The starting design was an antibody Fv modelled against NAD kinase (nadK) from Syntrophomonas wolfei subsp. wolfei, engaging it with all three heavy-chain CDRs and the first two light-chain CDRs.

Target: MKIILVNNRFKENTEKKAQEIAGQLSALNVEVIIDNGLDEPYAGTVDFIMVLGGDGTMLRAARRYGQRAIPVLGVNMGTVGFLSNIEINELAEYLPLILREEYSLEARMMLEVAVFQQQSLLTRVFCLNELLLRSNSPRMLSFALEISGQKLEPYRGDGLIVSTTTGSTAYSLSAGGPIADPQLDAFIVTPVASHIINKRPLVVSPEREISLHLLEEREAIIGIDGQIKMDFGAENRVLIKRAPHPLLMVNLKAKPFFTSIDRSLQRQ

Starting design: VH: QVQLVQSGAEVKKPGSSVKVSCKASGGTFSSYAIHWVRQAPGQGLEWMGVIIPILGTADYNQRFKGRVTITADESTSTAYMELSSLRSEDTAVYYCARGHTYKTSHGYFDYWGQGTLVTVSS VL: DIVMTQTPLSLSVTPGQPASISCRSSQSLLHSRGFNYLHWYLQKPGQSPQLLIYLGSNRASGVPDRFSGSGSGTDFTLKISRVEAEDVGVYYCMQALQTPLTFGQGTKLEIK

The predicted pose of the binder on its target:
């Protein structure tokens, strides 16, 4: 069995714990590939991904591996979020089930984001929570939103969030978007500090294509999951679709979303 | 408790098609593979194929390729097996079974439907 | 396709006596993970198959401890230490290493 163990190298306690867990797994004849974020994603075949840390570490694992249809387990290391399933001190208890593949999966929709310069594809990335378009200056943006070729009235304001349902409890929530059941597939489109009073958050079918571009020369940024930033100008366009594959999250321990919302939000 | 309940017995003429349903209850439907296995009278078990609802993929025994279609409806927790161009040798009991994993292979079948008798006669 | 061969195809046993069923595969079922993807089922008269043994040697929930599985690679054995009247039926091995999944021919167990 081959496992990727994802951690954050810059947190001392997570690196030490990752080495301890890798040793335990190796003693059970499990081959372990450690991904601490410094190297390229492991390209070989693996059976399972174990994420040691909080939601941020899970977001990186999702971007790196989420399109490969590999089960991903979130293991909490102290701060409870929305994406962990078990606690680190429970891992020994659940490890036999992991090795025998005796667990369920929950699909989480991801975004496919393609950024163009004029007609040329510059980059394609995937994300679990959201794409943020925002101004890179004190000045407002004027931008166009198209949904499956349908042009909406122009937007003016600080920017726009296009979120998955999983991302509904992240930046989208702070910008006034709804909390969504992560078992639903949908886009949530949330304006950021809009000067257009009638621009409300939209819930959009996952089958739609969403396009964004600036209507005037401004310096803007595309943010991905709050962790990747790309410059965005009047020569650029971004196309957003449902990603071909969902993130396959492992469920070993029941974690009711609705009864835990307040606790999870208070701890973030 | 996980249960798999199949549609009732059918009598079909050669050249026609049959569609057997398998409704799952008492557990998560989408994350487990649903397999189809048939048993001709007095004969052994023959694997026909599998669907993995969470991935939206199906795989078939090559013996049935072109005649078998396996689908799933997550909203009703129901899998379907359709066998076309029926022959008399397709007379069998058709079972659905749940694999313990989401994969097309490696799974053991921990829950089985009651079986559906399909009789192909003129 | 992986061919699964069971012996014997029929077995008649006095109650309280042991029984042994052999299953051989045309290629090794031992995966690089260290598991043998070989499972055993019992089909009692007029019933659907039911899981007995998974991954070569693990008893399914509710299966009495008189049932045991052993073997590795290409050769596997199901043993019943003391046959009881309720054990009557047809026993099948199944490989799950790769698709198409394949069954042995079955072993009919009867009481003398």
């Amino acid at each position: 069995m081959k496992i990727i163990l994802v951690n954050n190298r810059f947190k001392e306690n997570t690196e030490k714990k990752a080495q301890e867990i890798a040793g335990q797994l190796s003693a059970l004849n499990v081959e372990v590939i450690i991904d601490n974020g410094l190297d390229e994603p492991y390209a070989g075949t693996v059976d399972f991904i174990m994420v040691l840390g909080g939601d941020g570490t899970m977001l990186r694992a999702a971007r790196r591996y989420g399109q490969r249809a590999i089960p991903v387990l979130g293991v909490n290391m102290g701060t409870v979020g929305f994406l962990s399933n078990i606690e680190i001190n429970e891992l020994a208890e659940y490890l036999p089930l992991i090795l025998r593949e005796e667990y369920s999966l929950e699909a989480r929709m991801m975004l496919e984001v393609a950024v163009f310069q004029q007609q040329s594809l510059l980059t394609r990335v995937f994300c679990l929570n959201e794409l943020l378009l925002r101004s890179n200056s004190p000045r407002m943006l004027s931008f166009a939103l198209e949904i499956s070729g349908q042009k909406l009235e122009p937007y003016r304001g600080d920017g726009l969030i296009v979120s998955t349902t999983t991302g509904s409890t992240a930046y989208s929530l702070s910008a006034g978007g709804p909390i969504a059941d992560p078992q639903l597939d949908a886009f949530i489109v949330t304006p950021v500090a809009s000067h257009i009073i009638n621009k409300r958050p939209l819930v959009v079918s996952p089958e739609r294509e969403i396009s964004l571009h600036l209507l005037e020369e401004r310096e803007a940024i595309i943010g991905i999951d709050g962790q990747i930033k790309m410059d965005f100008g009047a020569e650029n366009r971004v196309l957003i679709k449902r990603a071909p594959h969902p993130l396959l999250m492992v469920n070993l321990k029941a974690k009711p979303f609705f009864t835990s919302i307040d606790r999870s939000l208070q701890r973030q | 408790q996980v249960q798999l309940v199949q549609s009732g017995a059918e009598v079909k003429k050669p050249g026609s098609s049959v569609k057997v349903s398998c409704k799952a209850s008492g557990g998560t439907f989408s994350s487990y593979a649903i397999h189809w296995v048939r048993q001709a009278p007095g004969q052994g078990l023959e694997w026909m194929g599998v669907i993995i609802p969470i991935l939206g993929t199906a795989d078939y025994n090559q013996r049935f390729k072109g005649r078998v279609t396996i689908t799933a409806d997550e909203s009703t927790s129901t899998a379907y097996m359709e066998l076309s161009s029926l022959r008399s040798e397709d007379t069998a009991v058709y079972y659905c079974a749940r694999g313990h994993t989401y994969k097309t292979s490696h799974g053991y079948f921990d829950y089985w439907g009651q079986g559906t008798l399909v009789t192909v006669s003129s | 396709d992986i061919v699964m061969t069971q012996t014997p195809l029929s077995l008649s046993v006095t109650p309280g006596q042991p029984a042994s069923i052999s299953c051989r595969s045309s290629q090794s079922l031992l995966h690089s993970r260290g598991f043998n993807y070989l499972h055993w089922y019992l089909q009692k008269p007029g019933q659907s198959p039911q899981l007995l043994i998974y991954l070569g040697s693990n008893r399914a929930s509710g299966v009495p401890d008189r049932f045991s599985g052993s073997g590795s690679g290409t050769d596997f054995t199901l043993k019943i230490s003391r046959v009881e009247a309720e054990d009557v039926g047809v026993y099948y091995c199944m490989q799950a290493l790769q698709t198409p999944l394949t069954f042995g021919q079955g072993t009919k167990l009867e009481i003398k």

Every structure, and every judgment that binding rose, fell or held, came from computation rather than measurement. Numbering is sequential along each chain, and binder residues are marked heavy or light.

Heavy Ser31, Tyr32, Ile54 and Leu55 covered target residues 104–107 and Leu248. In CDR-H3, heavy Tyr102 rested on target Pro71, Tyr103 and Leu105, while heavy His100, Lys103 and Tyr108 made polar contacts along target Arg100, Glu101 and Glu102. Light Arg33, Phe35 and Leu55 met target Met1 and residues 99–101.

The first substitution, light R33I, replaced a CDR-L1 arginine that touched target Met1 and formed a salt bridge with Glu101. Given this change, the binder was predicted to bind better, and it became the current lead. Isoleucine kept the Met1 contact. Heavy Lys103 gained a salt bridge to target Asp47, heavy His106 a hydrogen bond to Glu101, and light Ser32 a backbone hydrogen bond to Asn29. A compact hydrophobic residue probably suited the methionine and left Glu101 to CDR-H3.

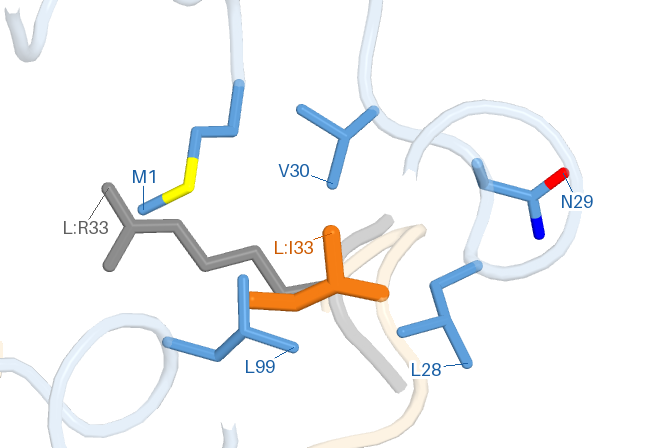
Light R33I near target Met1 and Asn29, with the old binder overlaid on the new pose (old side chain gray, new orange, target blue). Only one of the repeated predictions is pictured each time, with dashes for its possible hydrogen bonds; a bond that most other predictions lack is treated as absent in the text.

Heavy Y102W+H106Q changed the tyrosine on target Pro71, Tyr103 and Leu105 and the histidine bonded to Glu101. The computed verdict was severe impairment. No reliable pose emerged, so contacts could not explain the drop, and neither substitution could be singled out.

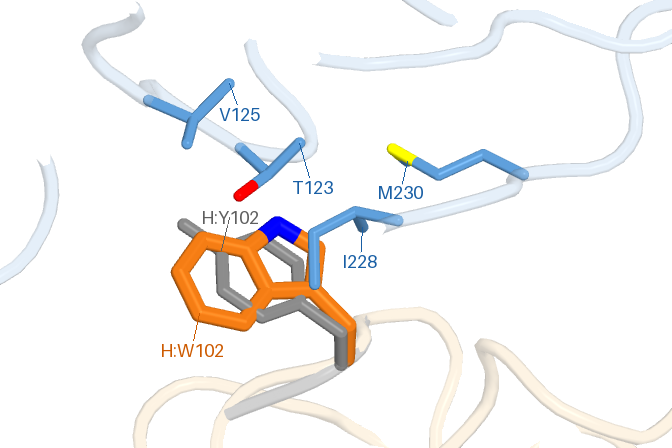
Heavy Y102W near target Thr123, Val125, Ile228 and Met230, with the old binder overlaid on the new pose.

Heavy G99S+Y102W paired the same tyrosine substitution with one at a glycine lacking any steady target contact. The pair appeared inconsequential for predicted binding and was set aside. Serine made no lasting contact either, and the larger tryptophan retained target Pro71 and Leu105 but not Tyr103.

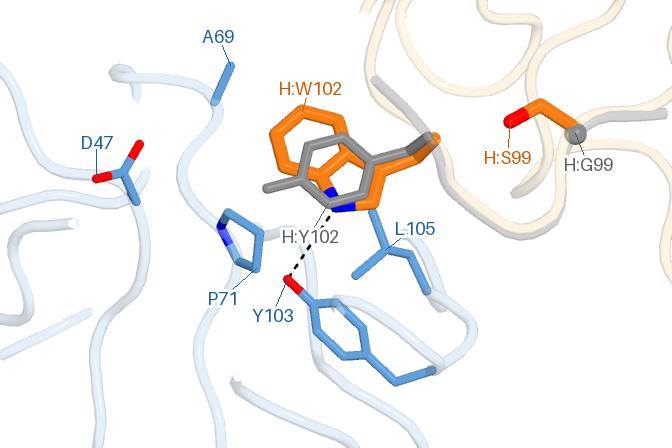
Heavy G99S+Y102W with target Pro71, Tyr103 and Leu105.

Heavy S30R + light F35M altered a CDR-H1 serine with no regular partner and a CDR-L1 phenylalanine lying against target Leu99 and Arg100. Predicted affinity increased, making this the current lead. The new arginine only grazed target Ala107, while methionine kept both of the ring's partners. Heavy His106 settled against target Glu101, heavy Tyr102 left Tyr103, and heavy Lys103 lost Asp47. Flexible methionine may have fitted better, or arginine may have complemented the acidic surface, but neither was tested alone.

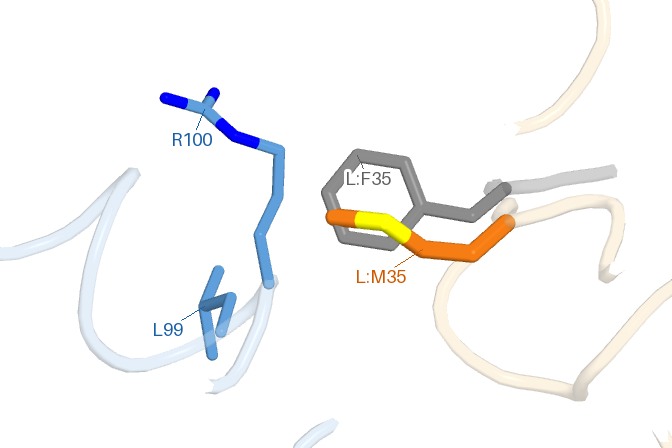
Light F35M with target Leu99 and Arg100.

Heavy T57R+Y102W + light H31R replaced a CDR-H2 threonine without steady contacts, the tyrosine on target Pro71 and Leu105, and a histidine on Met1. Versus the current lead, this design was predicted to bind slightly worse. Tryptophan added packing and a hydrogen bond with target Tyr103, heavy Arg57 found no partner, and light Arg31 merely brushed Met1. Among other shifts, heavy Ser31 lost its hydrogen bond to the target Leu105 backbone, which may have helped cancel the gains.

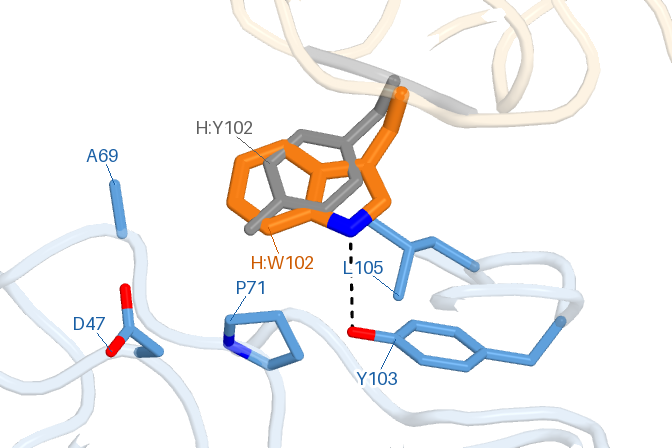
Heavy Y102W with target Pro71, Tyr103 and Leu105.

Light H31R alone removed the histidine on target Met1. With it, the binder was expected to bind no differently, and the lead stood. Arginine formed a salt bridge with target Asp47 instead, apparently an even trade, perhaps because exposed charges give up favorable hydration when they pair.

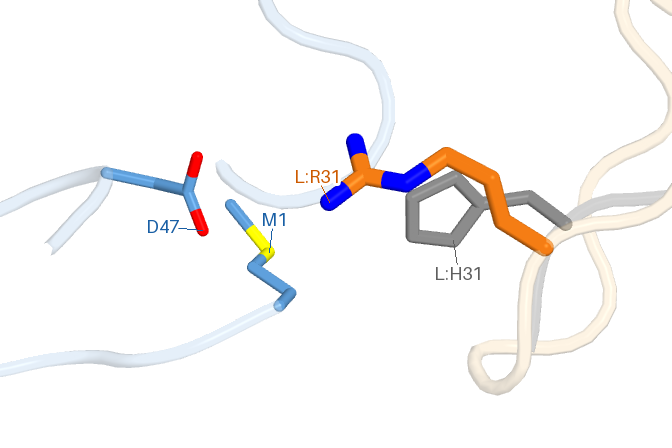
Light H31R with target Met1 and Asp47.

Heavy T57K + light H31R changed the unengaged threonine along with that same histidine. The modelled verdict was no change, and neither was kept. Lysine made no stable contact, and arginine only skimmed target Met1 and Asp47. Heavy Lys103 regained Asp47, possibly offsetting the contacts that heavy Ser31 and Ile54 lost with target Leu105.

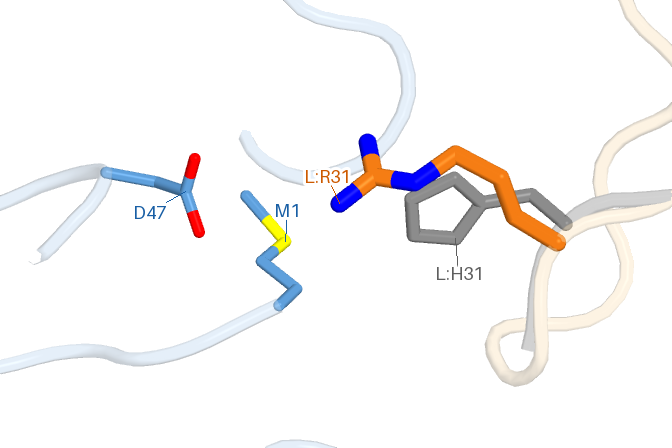
Light H31R beside target Met1 and Asp47.

Heavy Y102W was then made by itself, at the tyrosine on target Pro71 and Leu105. It appeared detrimental to predicted binding. Tryptophan held both partners and added Tyr103, but the hydrogen bonds from heavy Ser31 to target Leu105 and from light Ser32 to Asn29 disappeared. The bulkier ring may have nudged neighboring loops, at a cost that depended on context, since the earlier pairing with heavy G99S had been neutral.

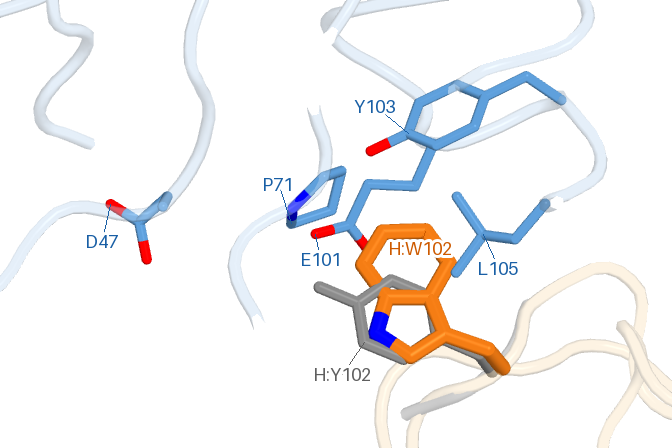
Heavy Y102W among target Pro71, Glu101, Tyr103 and Leu105.

Light Y54N replaced a framework tyrosine that scarcely reached target Glu102. Predicted affinity increased slightly, and this design became the current lead. Asparagine was just as marginal a partner for Glu102, so the contacts did not explain the gain.

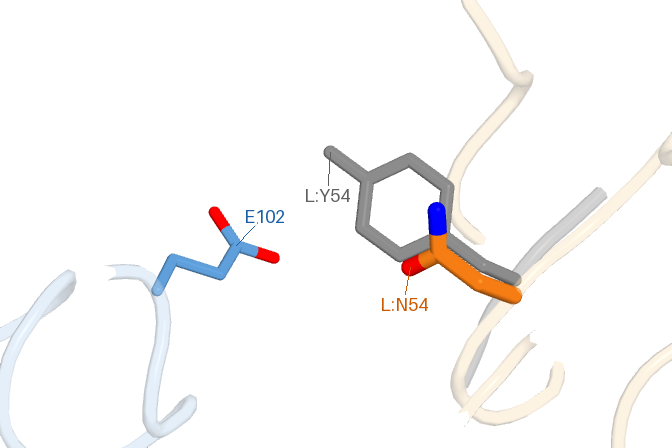
Light Y54N with target Glu102.

Heavy T57R + light H31R+L55F changed the unengaged threonine, the histidine on target Met1 and a CDR-L2 leucine against Arg100. It was predicted to bind about as well as the current lead, which was retained. Phenylalanine stayed on Arg100, and neither new arginine found a firm partner. Heavy Tyr108 lost its hydrogen bond to target Glu102 and light Ile33 left Met1, without evident net cost.

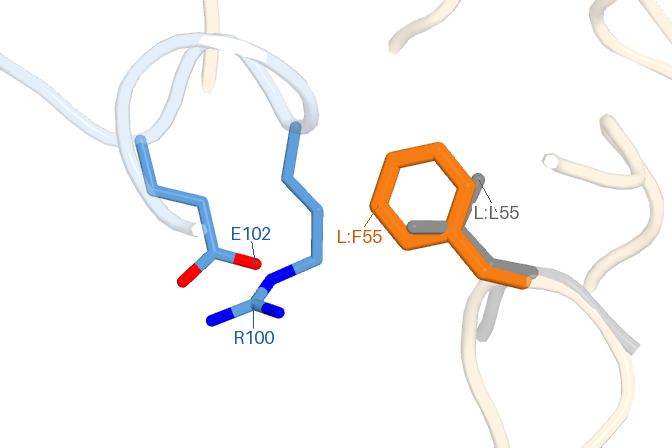
Light L55F with target Arg100 and Glu102.

Heavy Y102W + light L55F enlarged both the tyrosine on target Pro71 and Leu105 and the leucine on Arg100. Given these substitutions, the binder was expected to bind worse. Both new rings kept those partners, while heavy Tyr108 exchanged its hydrogen bond to target Glu102 for packing. Tryptophan was the likelier cause, having been unfavorable alone.

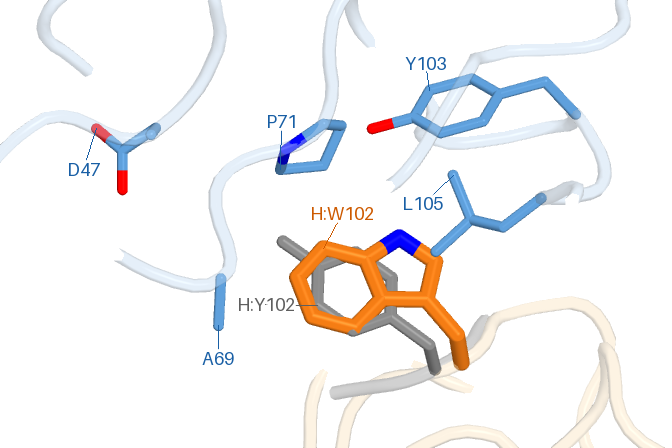
Heavy Y102W beside target Pro71, Tyr103 and Leu105.

Light S32D replaced the serine that made a backbone hydrogen bond with target Asn29. The computed verdict was impairment. That bond survived, and heavy Tyr102 regained target Tyr103, so no lost contact accounted for the result. A negative charge may have been unwelcome near a site bearing target Asp47 and Glu101.

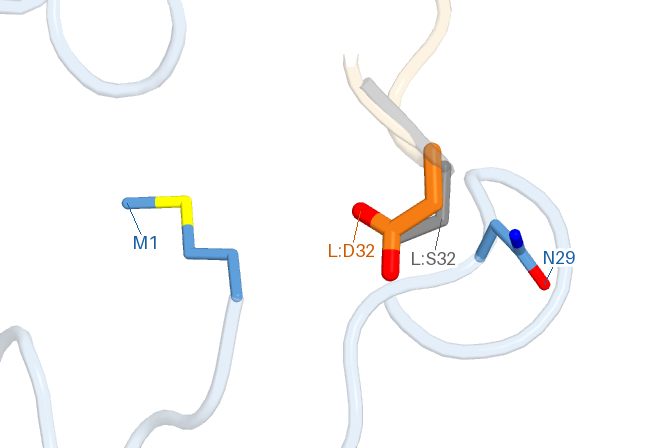
Light S32D with target Met1 and Asn29.

Light L55F+N58D altered the leucine resting on target Arg100 and an asparagine just within reach of it. The pair appeared inconsequential for predicted binding and was not adopted. Phenylalanine kept the contact, and aspartate formed a salt bridge with Arg100, which perhaps only repaid the cost of shedding water.

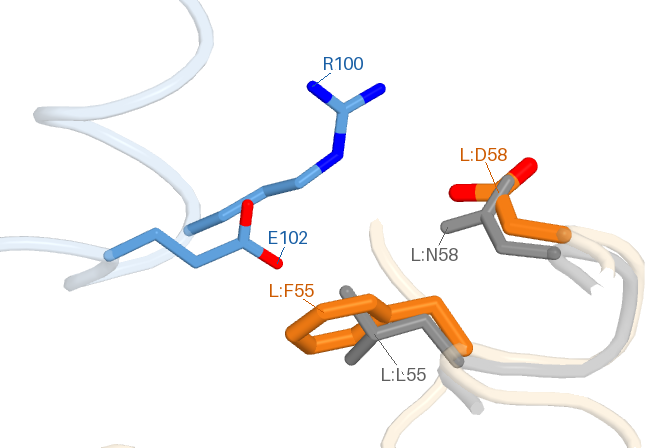
Light L55F+N58D with target Arg100 and Glu102.

Heavy I54L + light N58W changed the CDR-H2 isoleucine on target Leu105, Ala107 and Leu248, together with the asparagine near Arg100. Predicted affinity decreased sharply. Leucine kept all three partners and tryptophan lay against Arg100, so the contacts gave no clear cause. Either the loss of isoleucine's branching pattern or the bulk of tryptophan could have strained the fit.

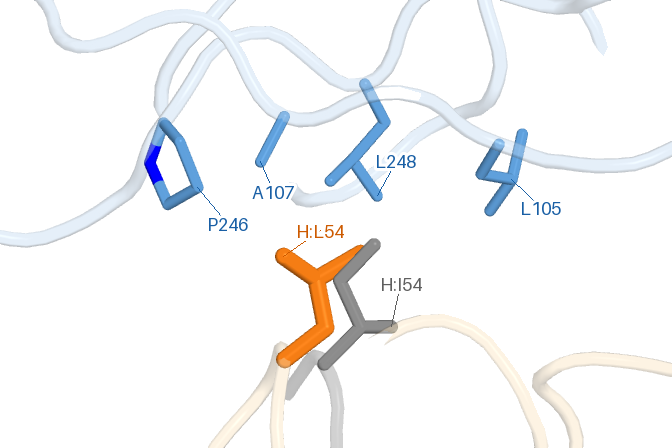
Heavy I54L with target Leu105, Ala107, Pro246 and Leu248.

The best design overall carried heavy S30R + light R33I+F35M+Y54N. Its interface was modelled with confidence, and it was predicted to bind far better than the start.

Final design: VH: QVQLVQSGAEVKKPGSSVKVSCKASGGTFRSYAIHWVRQAPGQGLEWMGVIIPILGTADYNQRFKGRVTITADESTSTAYMELSSLRSEDTAVYYCARGHTYKTSHGYFDYWGQGTLVTVSS VL: DIVMTQTPLSLSVTPGQPASISCRSSQSLLHSIGMNYLHWYLQKPGQSPQLLINLGSNRASGVPDRFSGSGSGTDFTLKISRVEAEDVGVYYCMQALQTPLTFGQGTKLEIK

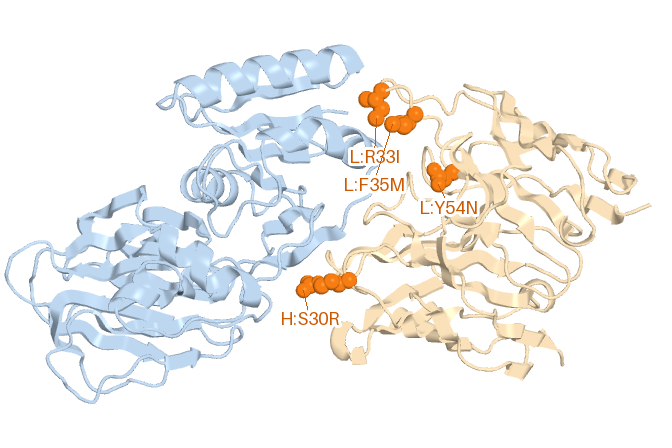
The final complex, with the target pale blue, the binder pale orange and the substituted side chains as orange spheres.

The predictions favored hydrophobic packing around a polar center. Heavy Ile54 covered target Leu105, Ala107 and Leu248, heavy Tyr102 covered Pro71 and Leu105, and heavy Ser31 bonded to the Leu105 backbone. The center called for hydrogen-bond donors and a positive charge: heavy Lys103 and His106 at target Glu101, heavy Tyr108 at Glu102, and heavy His100 at the Arg100 backbone. Nonpolar side chains served on the other flank, with light Ile33 on target Met1, light Met35 on Leu99 and Arg100, and light Leu55 on Arg100. Asparagine was slightly preferred to tyrosine at light 54.

The predictions argued against tryptophan at heavy 102, aspartate at light 32 and, most strongly, the combinations heavy Y102W+H106Q and heavy I54L + light N58W. Designs that added peripheral charges at heavy 57, light 31 or light 58 showed no predicted gain, even when a new salt bridge formed.